# Editing a minibinder against a DUF6898 protein

The target is a DUF6898 domain-containing protein from a Rhodospirillales bacterium.

Target sequence: MEKSDRSEGYLLEFWTIGNSVRVAALDPVTNIEVTIVGPASCCPAGLERVAIAKLRRALSQAARKVGSPGSPPPTSGC

Starting binder: SRLLRRLRREVRRMAREAGLSSREERRVIRMVERMVRALRSPRAGSGYISIYRRGGRPRRIYFRVSEDGRSVEARLQ

Predicted complex (target, then binder):
């Protein structure tokens, strides 16, 4: 049974740029990606947890909105 | 660039050793390329990519780019 791609895991990138740390988390199944930036003095494990939680939240929200595409961008901010 | 080609080759080899699918491998390579392009500083940069797989502990590819940008070191943990 090869219909499901659920066996793929998450990818997390952690990179230090100057005084900032960039953390990107990506789900290769849905191509949903989130990025956070934190200070270089922050605990790396903490930043990783935040990025993964943000990704999980985005994945859950996308699944919830499958039946209702009612999330327009702000039209007042052209 | 010669740095990007060498890094891509090393990361691809390590991704295959970690058991990534072709789709996952291509994504990891694109993430690395984006990172290297963003790192245009003369200072050495370092980081890692964590690969979270079901039923196993995460695997990590650590990498470091030298100050002159001419060498890259990568290690699969």
């Amino acid at each position: 049974m090869e219909k499901s791609d659920r066996s793929e895991g998450y990818l997390l990138e952690f990179w230090t740029i100057g005084n900032s740390v960039r953390v990107a988390a990506l789900d290769p199944v849905t191509n949903i990606e989130v990025t956070i930036v934190g200070p270089a003095s922050c605990c790396p494990a903490g930043l990783e947890r935040v990025a993964i939680a943000k990704l999980r939240r985005a994945l859950s929200q996308a699944a919830r909105k499958v039946g209702s595409p009612g999330s327009p961008p702000p039209t007042s901010g052209c | 660039s010669r740095l990007l080609r060498r890094l891509r080759r090393e990361v691809r080899r390590m991704a295959r050793e970690a058991g990534l699918s072709s789709r996952e491998e291509r994504r990891v390579i694109r993430m690395v390329e984006r990172m290297v392009r963003a790192l245009r500083s003369p200072r050495a940069g370092s980081g890692y990519i964590s690969i979270y797989r079901r039923g196993g502990r995460p695997r990590r590819i650590y990498f470091r780019v030298s100050e002159d940008g001419r060498s890259v070191e990568a290690r699969l943990q």

All structures here are modeled, and the effects on binding are estimates drawn from them that no experiment has tested.

## Ser22Arg + Arg27Lys + Pro42Ala + Ser50Leu

Ser50, on the binder's first strand, pairs with target Leu12 through its backbone only. Arg27, on the binder's second helix, touches target Leu26 and hydrogen-bonds to Asn31. Binder Ser22 and Pro42 have no lasting contacts.

Predicted affinity rises, and this mutant becomes the running best. Leu50 keeps the pairing and adds packing against target Leu12 and Glu48, while Ala42, in a loop, reaches target Ile17. Lys27 does what arginine did, and Arg22 stays free. The extra packing plausibly helps, though no edit is isolated.

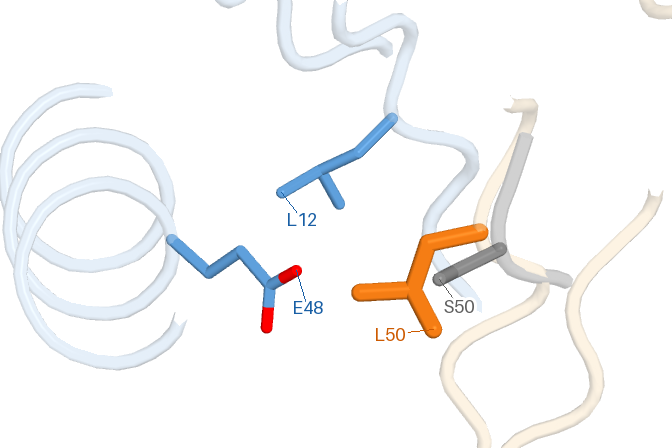
Ser50Leu beside target Leu12 and Glu48, with the old side chain gray, the new one orange and target residues blue. In every panel, a dashed line is a polar contact in that particular model; a bond that most other predictions lack is treated as absent in the text.

## Met31Lys + Leu50Phe

The binder's helical Met31 lies across target Leu11, Leu12, Glu13 and Leu26, while its Leu50 meets target Leu12 and Glu48.

Predicted affinity falls sharply. Lys31 forms salt bridges with target Glu13 and Glu33 but leaves Leu12, and Phe50 adds target Phe14. I suspect that burying a charge among leucines costs more than the bridges repay, although the ring at 50 may also fit poorly.

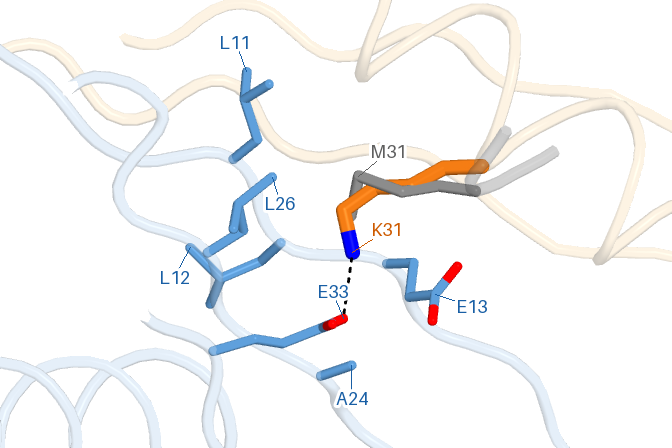
Met31Lys among target Leu11, Leu12, Glu13, Leu26 and Glu33.

## Tyr48Phe + Arg60Tyr

Binder Tyr48 pairs with and rests against target Phe14, and hydrogen-bonds to target Glu48. Arg60, on the binder's second strand, forms a salt bridge with that same glutamate.

By the model, this mutant is much less likely to bind. Phe48 holds on to target Phe14 but lacks the hydroxyl, and Tyr60 only grazes target Glu48. Stripping the carboxylate of both partners at once is a likely cause.

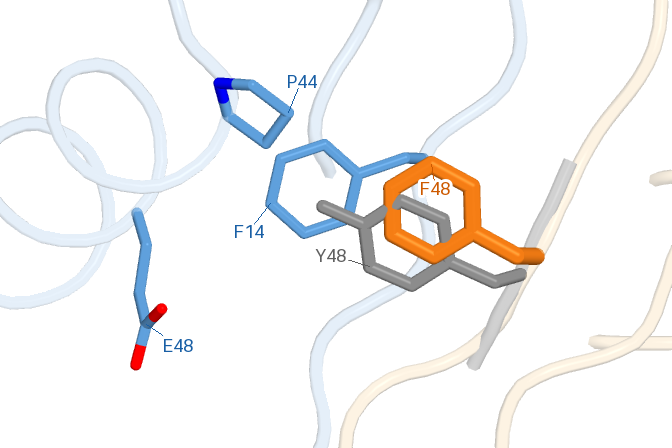
Tyr48Phe near target Phe14, Pro44 and Glu48.

## Leu50Trp + Tyr52Phe + Arg53Glu + Arg60Lys

Binder Leu50 and Arg60 both engage target Glu48. Binder Tyr52 pairs with target Tyr10 and leans on it and on Ile52, while the binder's Arg53 brushes target Glu8 and Gly9.

The result is a large decrease in predicted affinity. Phe52 and Glu53 keep their predecessors' contacts, but Trp50 and Lys60 both let go of target Glu48. That loss may be responsible, perhaps along with the new acid near target Glu8.

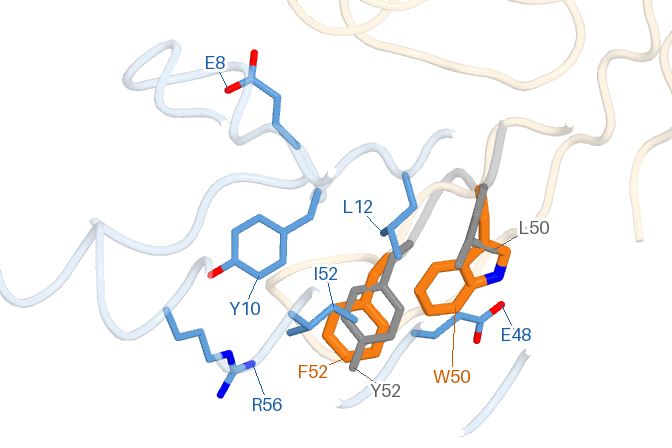
Leu50Trp and Tyr52Phe with target Tyr10, Leu12, Glu48 and Ile52.

## Arg23His + Val32Ile

Both helix positions are marginal in the running best: Arg23 skims target Ser4, Pro28 and Val29, and Val32 skims target Glu13.

Predicted affinity decreases. His23 settles against target Pro28 and hydrogen-bonds to its backbone, while Ile32 has no stable contact. These contacts do not explain the decline.

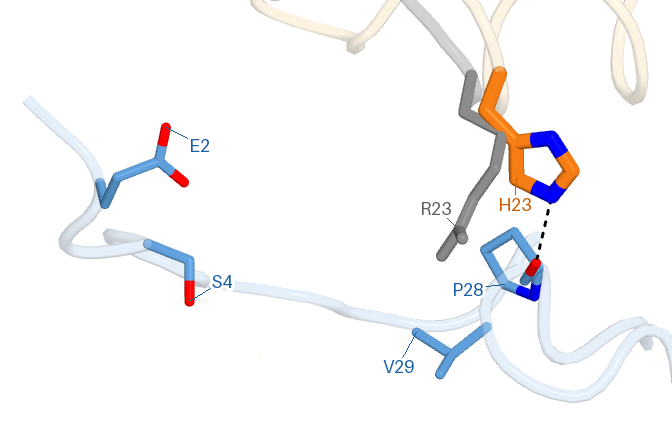
Arg23His near target Glu2, Ser4, Pro28 and Val29.

## Tyr52Leu + Arg54Pro

Binder Tyr52 lies against target Tyr10 and Ile52. In the following loop, Arg54 forms a salt bridge with target Glu8 but sits close to target Arg56.

The model finds this mutant more likely to bind, and both edits are carried forward. Leu52 keeps its hold on target Tyr10 and trades Ile52 for Leu12. Pro54 nestles against target Ser7, Glu8 and Gly9. Relief of charge repulsion, a stiffer loop and leucine-to-leucine packing could each contribute.

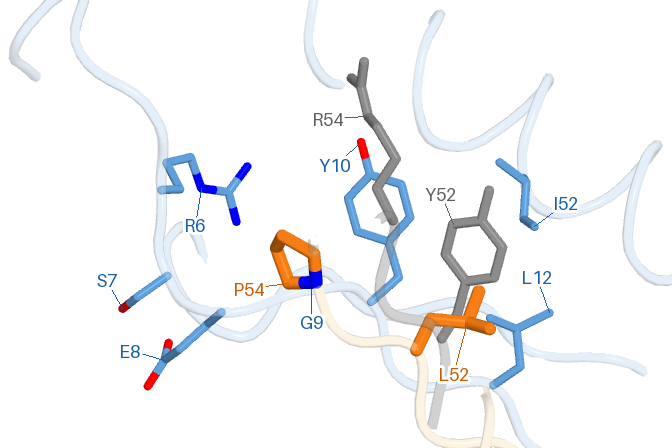
Tyr52Leu and Arg54Pro with target Ser7, Glu8, Gly9, Tyr10, Leu12 and Ile52.

## Val28Asn + Leu50Trp + Leu52Ser + Arg60Lys

On the binder, Val28 covers target Leu11, both Leu50 and Leu52 cover target Leu12, and Arg60 bridges to target Glu48.

Predicted affinity falls steeply. The model cannot place this mutant reliably, so there are no new contacts to read. Making two greasy contact residues polar could well undermine the interface, and the other two edits have already appeared together in a losing mutant.

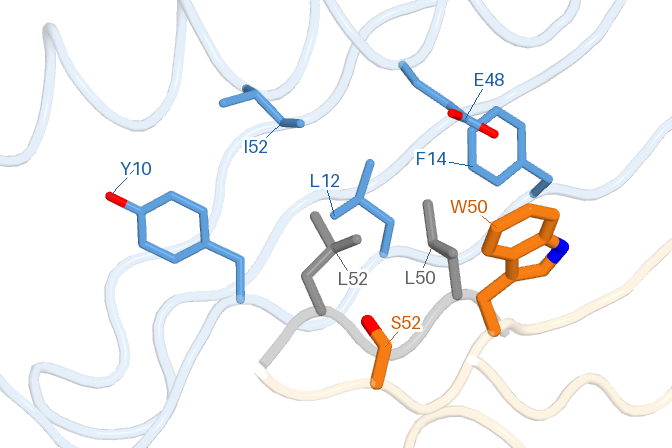
Leu50Trp and Leu52Ser, laid onto the earlier design's pose, with target Tyr10, Leu12, Phe14 and Glu48.

## Glu24Asp + Met35Tyr + Tyr48Ile + Leu52Gly

From the binder's helix, Glu24 touches target Glu8 and Pro28, and Met35 touches target Glu13 and Trp15. On its strand, Tyr48 and Leu52 pair with target Phe14 and Tyr10, respectively.

Binding becomes far less likely, by the model. The pose changes: Ile48 now pairs with target Leu12 and Gly52 with target Glu8, a slip of two residues. Tyr35 moves onto target Leu11 and Glu13, and Asp24 hydrogen-bonds to target Ser7. The original strand side chains may help set the register.

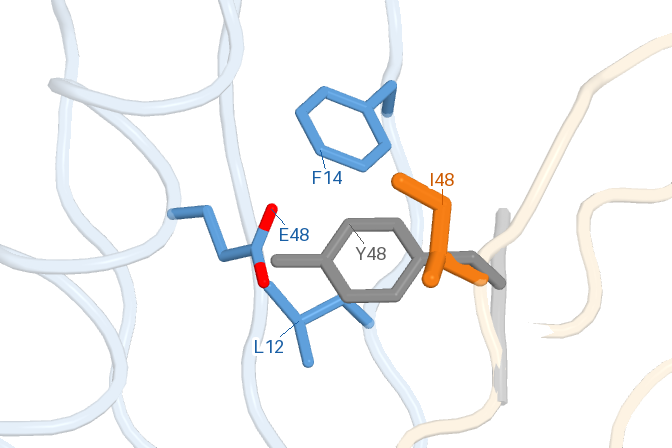
Tyr48Ile with target Leu12, Phe14 and Glu48, the old binder laid onto the new pose.

## Glu24Ile + Arg34Trp

Binder Glu24 sits near the like charge of target Glu8. Further along the helix, Arg34 forms salt bridges with target Glu13 and Glu33 and lies against Trp15.

Here predicted affinity falls. Ile24 retains packing with target Glu8 and Pro28, but Trp34 hardly reaches target Glu13. Losing the salt bridges probably outweighs any relief from repulsion.

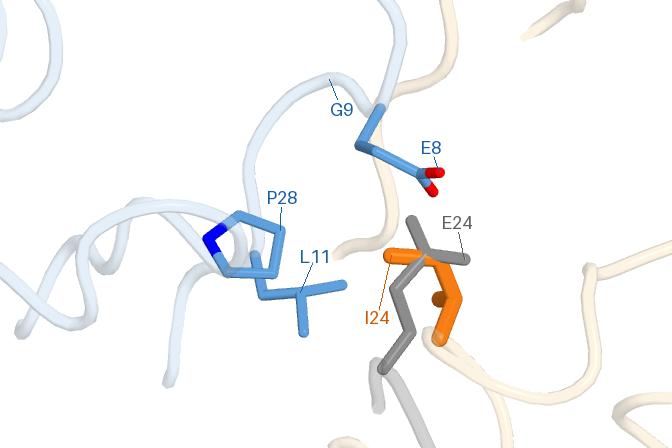
Glu24Ile beside target Glu8, Gly9, Leu11 and Pro28.

## Val32Leu + Met35Ile + Leu39Phe + Tyr48Thr

The ring of binder Tyr48 rests on target Phe14. Along the binder's helix, Val32 grazes target Glu13, Met35 meets target Glu13 and Trp15, and Leu39 meets target Ile17.

Predicted affinity decreases greatly. Thr48 keeps the backbone bond but loses the packing with target Phe14, my first suspect among the four edits. Ile35 preserves methionine's contacts, Phe39 shifts to target Trp15, and Leu32 makes none that last.

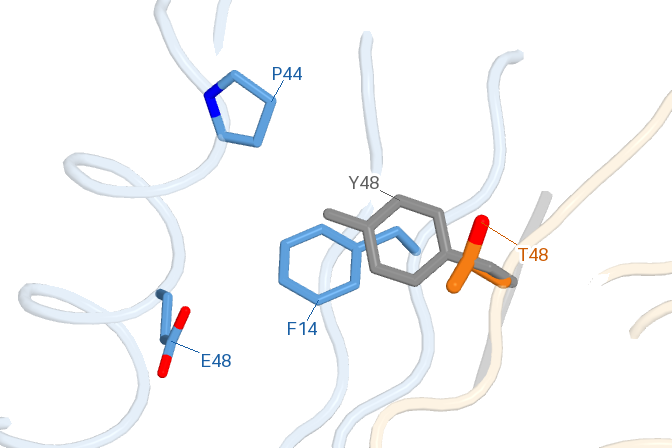
Tyr48Thr near target Phe14, Pro44 and Glu48.

## Ser21Thr + Glu24Lys + Met35Tyr + Leu39Phe

Ser21, in a binder loop, hydrogen-bonds to target Glu8, which binder Glu24 also adjoins. Met35 spans target Glu13 and Trp15, and Leu39 touches target Ile17.

This mutant is less likely to bind, by the model. Lys24 hydrogen-bonds to the backbone of target Glu8 and Gly9, yet forms no salt bridge. Thr21 loses the hydrogen bond, Tyr35 keeps only target Trp15, and Phe39 disengages. These scattered losses seem to exceed the gain.

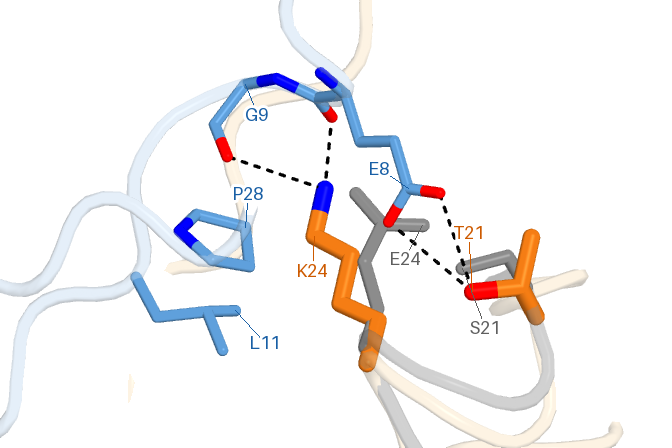
Glu24Lys and Ser21Thr with target Glu8, Gly9, Leu11 and Pro28.

## Lys27Ala + Val28Leu + Val32Ala + Ala38Lys

All four edits lie on the binder's second helix. Lys27 touches target Leu26 and Pro28 and hydrogen-bonds to Asn31. Val28 covers target Leu11, Val32 skims target Glu13, and Ala38 sits against target Trp15.

Predicted affinity increases greatly, making this the running best. Lys38 lies against target Trp15 and adds a salt bridge to Glu13. Ala27 keeps target Pro28, while binder Arg30 takes over the bond to target Asn31 and binder Glu24 gains one to the backbone of target Gly9. Leu28 only brushes target Leu11, and Ala32 is out of contact.

Lysine suits position 38, offering methylenes to the indole and an amine to the acid. Alanine and leucine also favor a helix more than valine does, so the credit may be shared.

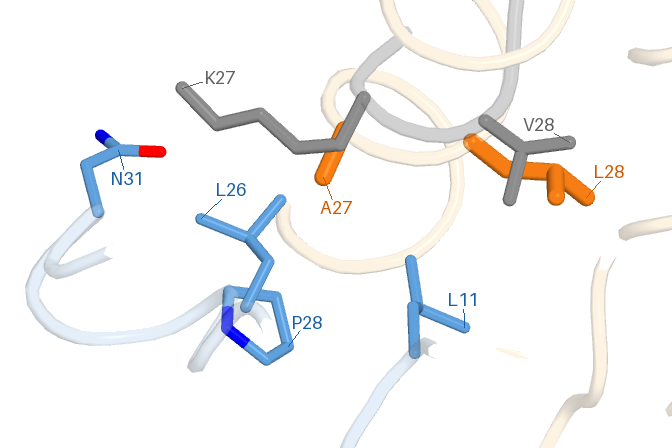
Lys27Ala and Val28Leu with target Leu11, Leu26, Pro28 and Asn31.

## Glu24Met + Ala27Arg + Ile51Tyr + Pro54Ala

Binder Glu24 hydrogen-bonds to target Gly9, and Ala27 touches target Pro28. Binder Ile51 covers target Leu11, and Pro54 fits against the target loop from Ser7 to Gly9.

A steep fall in predicted affinity follows. Met24 reaches target Leu11 but loses the hydrogen bond, and Arg27 replaces binder Arg30 at target Asn31. Tyr51 and Ala54 make only glancing contacts, suggesting that this end of the strand has loosened.

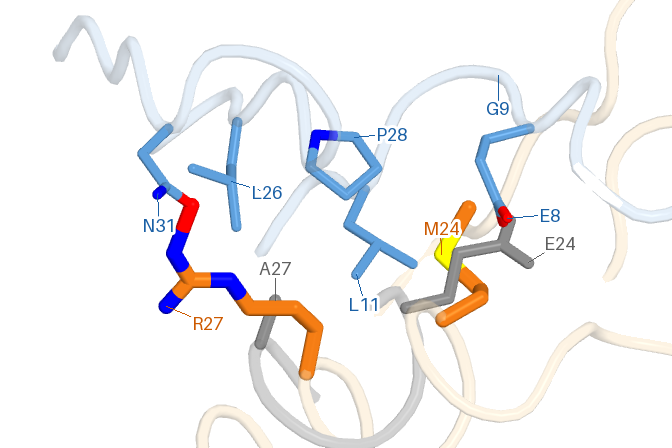
Glu24Met and Ala27Arg with target Glu8, Gly9, Leu11, Leu26, Pro28 and Asn31.

## Glu24Met + Gly45Leu + Ser46Thr + Leu50Gln

Binder Ser46 pairs with target Thr16, which its neighbor Gly45 merely skims. Leu50 now lies against target Phe14 and Glu48, and Glu24 bonds to target Gly9.

Predicted affinity decreases. Gln50 exchanges its packing for a hydrogen bond to target Glu48, Met24 again trades target Gly9 for Leu11, and neither Leu45 nor Thr46 holds a contact. Frayed strand pairing and lost nonpolar contact are both plausible causes.

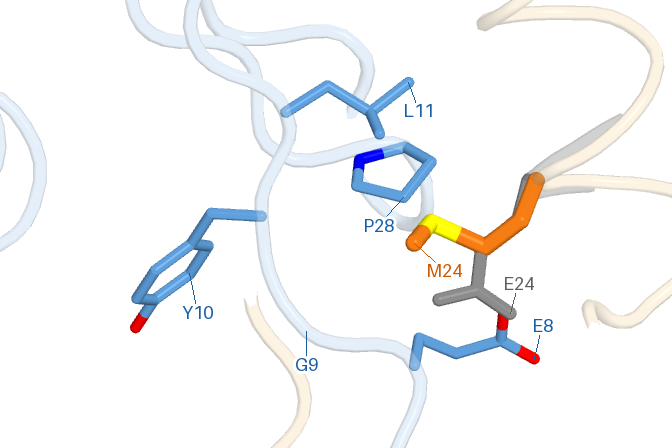
Glu24Met beside target Glu8, Gly9, Tyr10, Leu11 and Pro28.

## Glu24Val + Ala27Ser + Lys38Ile + Leu52Val

Binder Lys38 bridges to target Glu13, and Leu52 rests on target Leu12. Binder Glu24 and Ala27 share target Pro28, with the glutamate also bonding to target Gly9.

The model makes binding much less likely. Ile38 keeps target Trp15 without the bridge, and the shorter Val52 meets target Tyr10 instead of Leu12. Val24 gains target Leu11 but loses the hydrogen bond, and Ser27 makes only faint contacts. The missing polar bonds may matter, as may poorer helix formers.

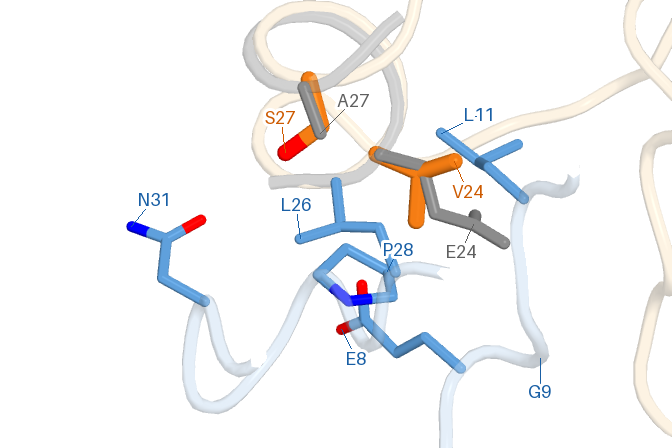
Glu24Val and Ala27Ser with target Glu8, Gly9, Leu11, Leu26, Pro28 and Asn31.

## Met35Arg + Lys38Ile + Ser46Met + Tyr48Phe

Binder Met35 and Lys38 both engage target Glu13 and Trp15. The binder's Ser46 and Tyr48 pair with target Thr16 and Phe14, respectively.

Predicted affinity falls a long way. Arg35 takes over the salt bridge that Ile38 cannot make, but approaches another positive charge. Met46 loses the backbone pairing, while Phe48 retains target Phe14. Relocating the bridge apparently cannot offset the other changes.

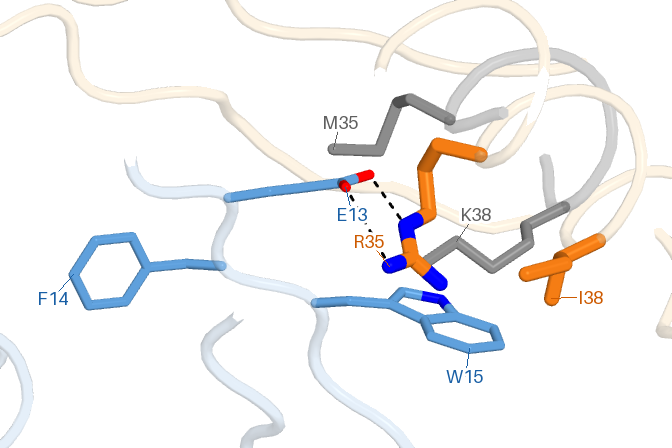
Met35Arg and Lys38Ile with target Glu13, Phe14 and Trp15.

## Glu24Asp + Ala42Ser

Binder Glu24 touches target Glu8 and Pro28 and bonds to Gly9. Binder Ala42 now only grazes target Trp15 and Ile17.

Predicted affinity is essentially unchanged, and the running best stays. Asp24 keeps only target Pro28, Ser42 remains peripheral, and binder Ser21 and Arg23 lose their bonds to target Glu8. This polar network seems to count for little, so the earlier losses involving position 24 may owe more to the accompanying edits.

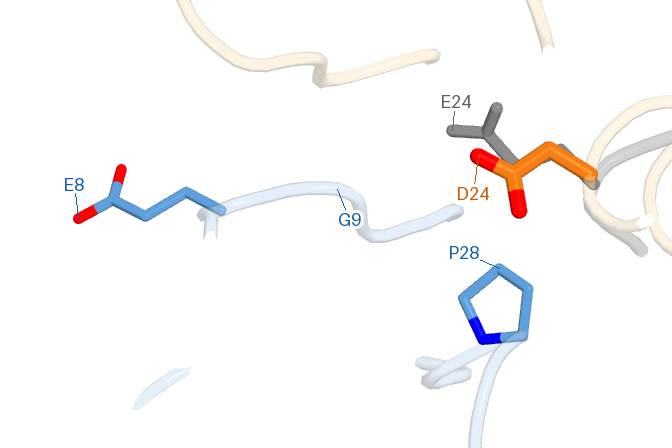
Glu24Asp near target Glu8, Gly9 and Pro28.

## The final design and what the target wants

The best design is Ser22Arg + Arg27Ala + Val28Leu + Val32Ala + Ala38Lys + Pro42Ala + Ser50Leu + Tyr52Leu + Arg54Pro relative to the start. Its predicted affinity is far higher, and its interface is modeled with confidence.

Final binder: SRLLRRLRREVRRMAREAGLSRREERALIRMAERMVRKLRSARAGSGYILILRPGGRPRRIYFRVSEDGRSVEARLQ

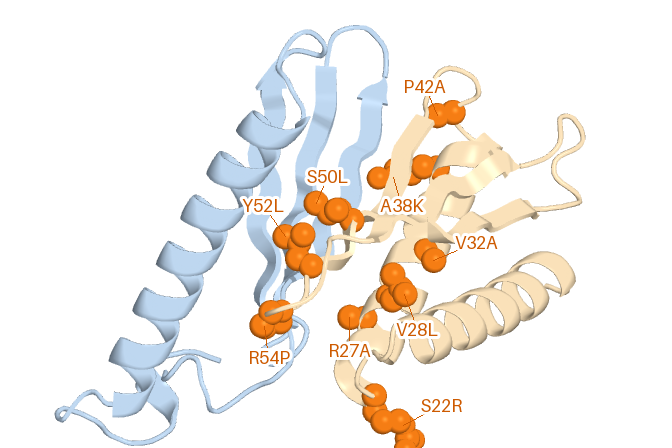
The final complex, with the target pale blue, the binder pale orange and side chains that differ from the start as orange spheres.

The predictions favor a binder strand whose positions 46, 48, 50 and 52 pair with target Thr16, Phe14, Leu12 and Tyr10. The preferred binder residues are a small serine at 46, tyrosine at 48, medium aliphatic side chains at 50, 51 and 52, and proline at 54.

On the binder's helix, they favor flexible, nonpolar methionines at 31, over target Leu11, Leu12 and Leu26, and at 35, against target Trp15. Long basic side chains at 34 and 38 suit the acidic patch of target Glu13 and Glu33, while alanine suffices at 27 and 32.

The predictions argue against a charge at binder position 31, aromatic rings at 35, 50 or 51, small residues at 52, replacing Tyr48 or Arg60, and removing the charge at 34 or 38. Every mutant combines several edits, so each of these preferences remains an inference.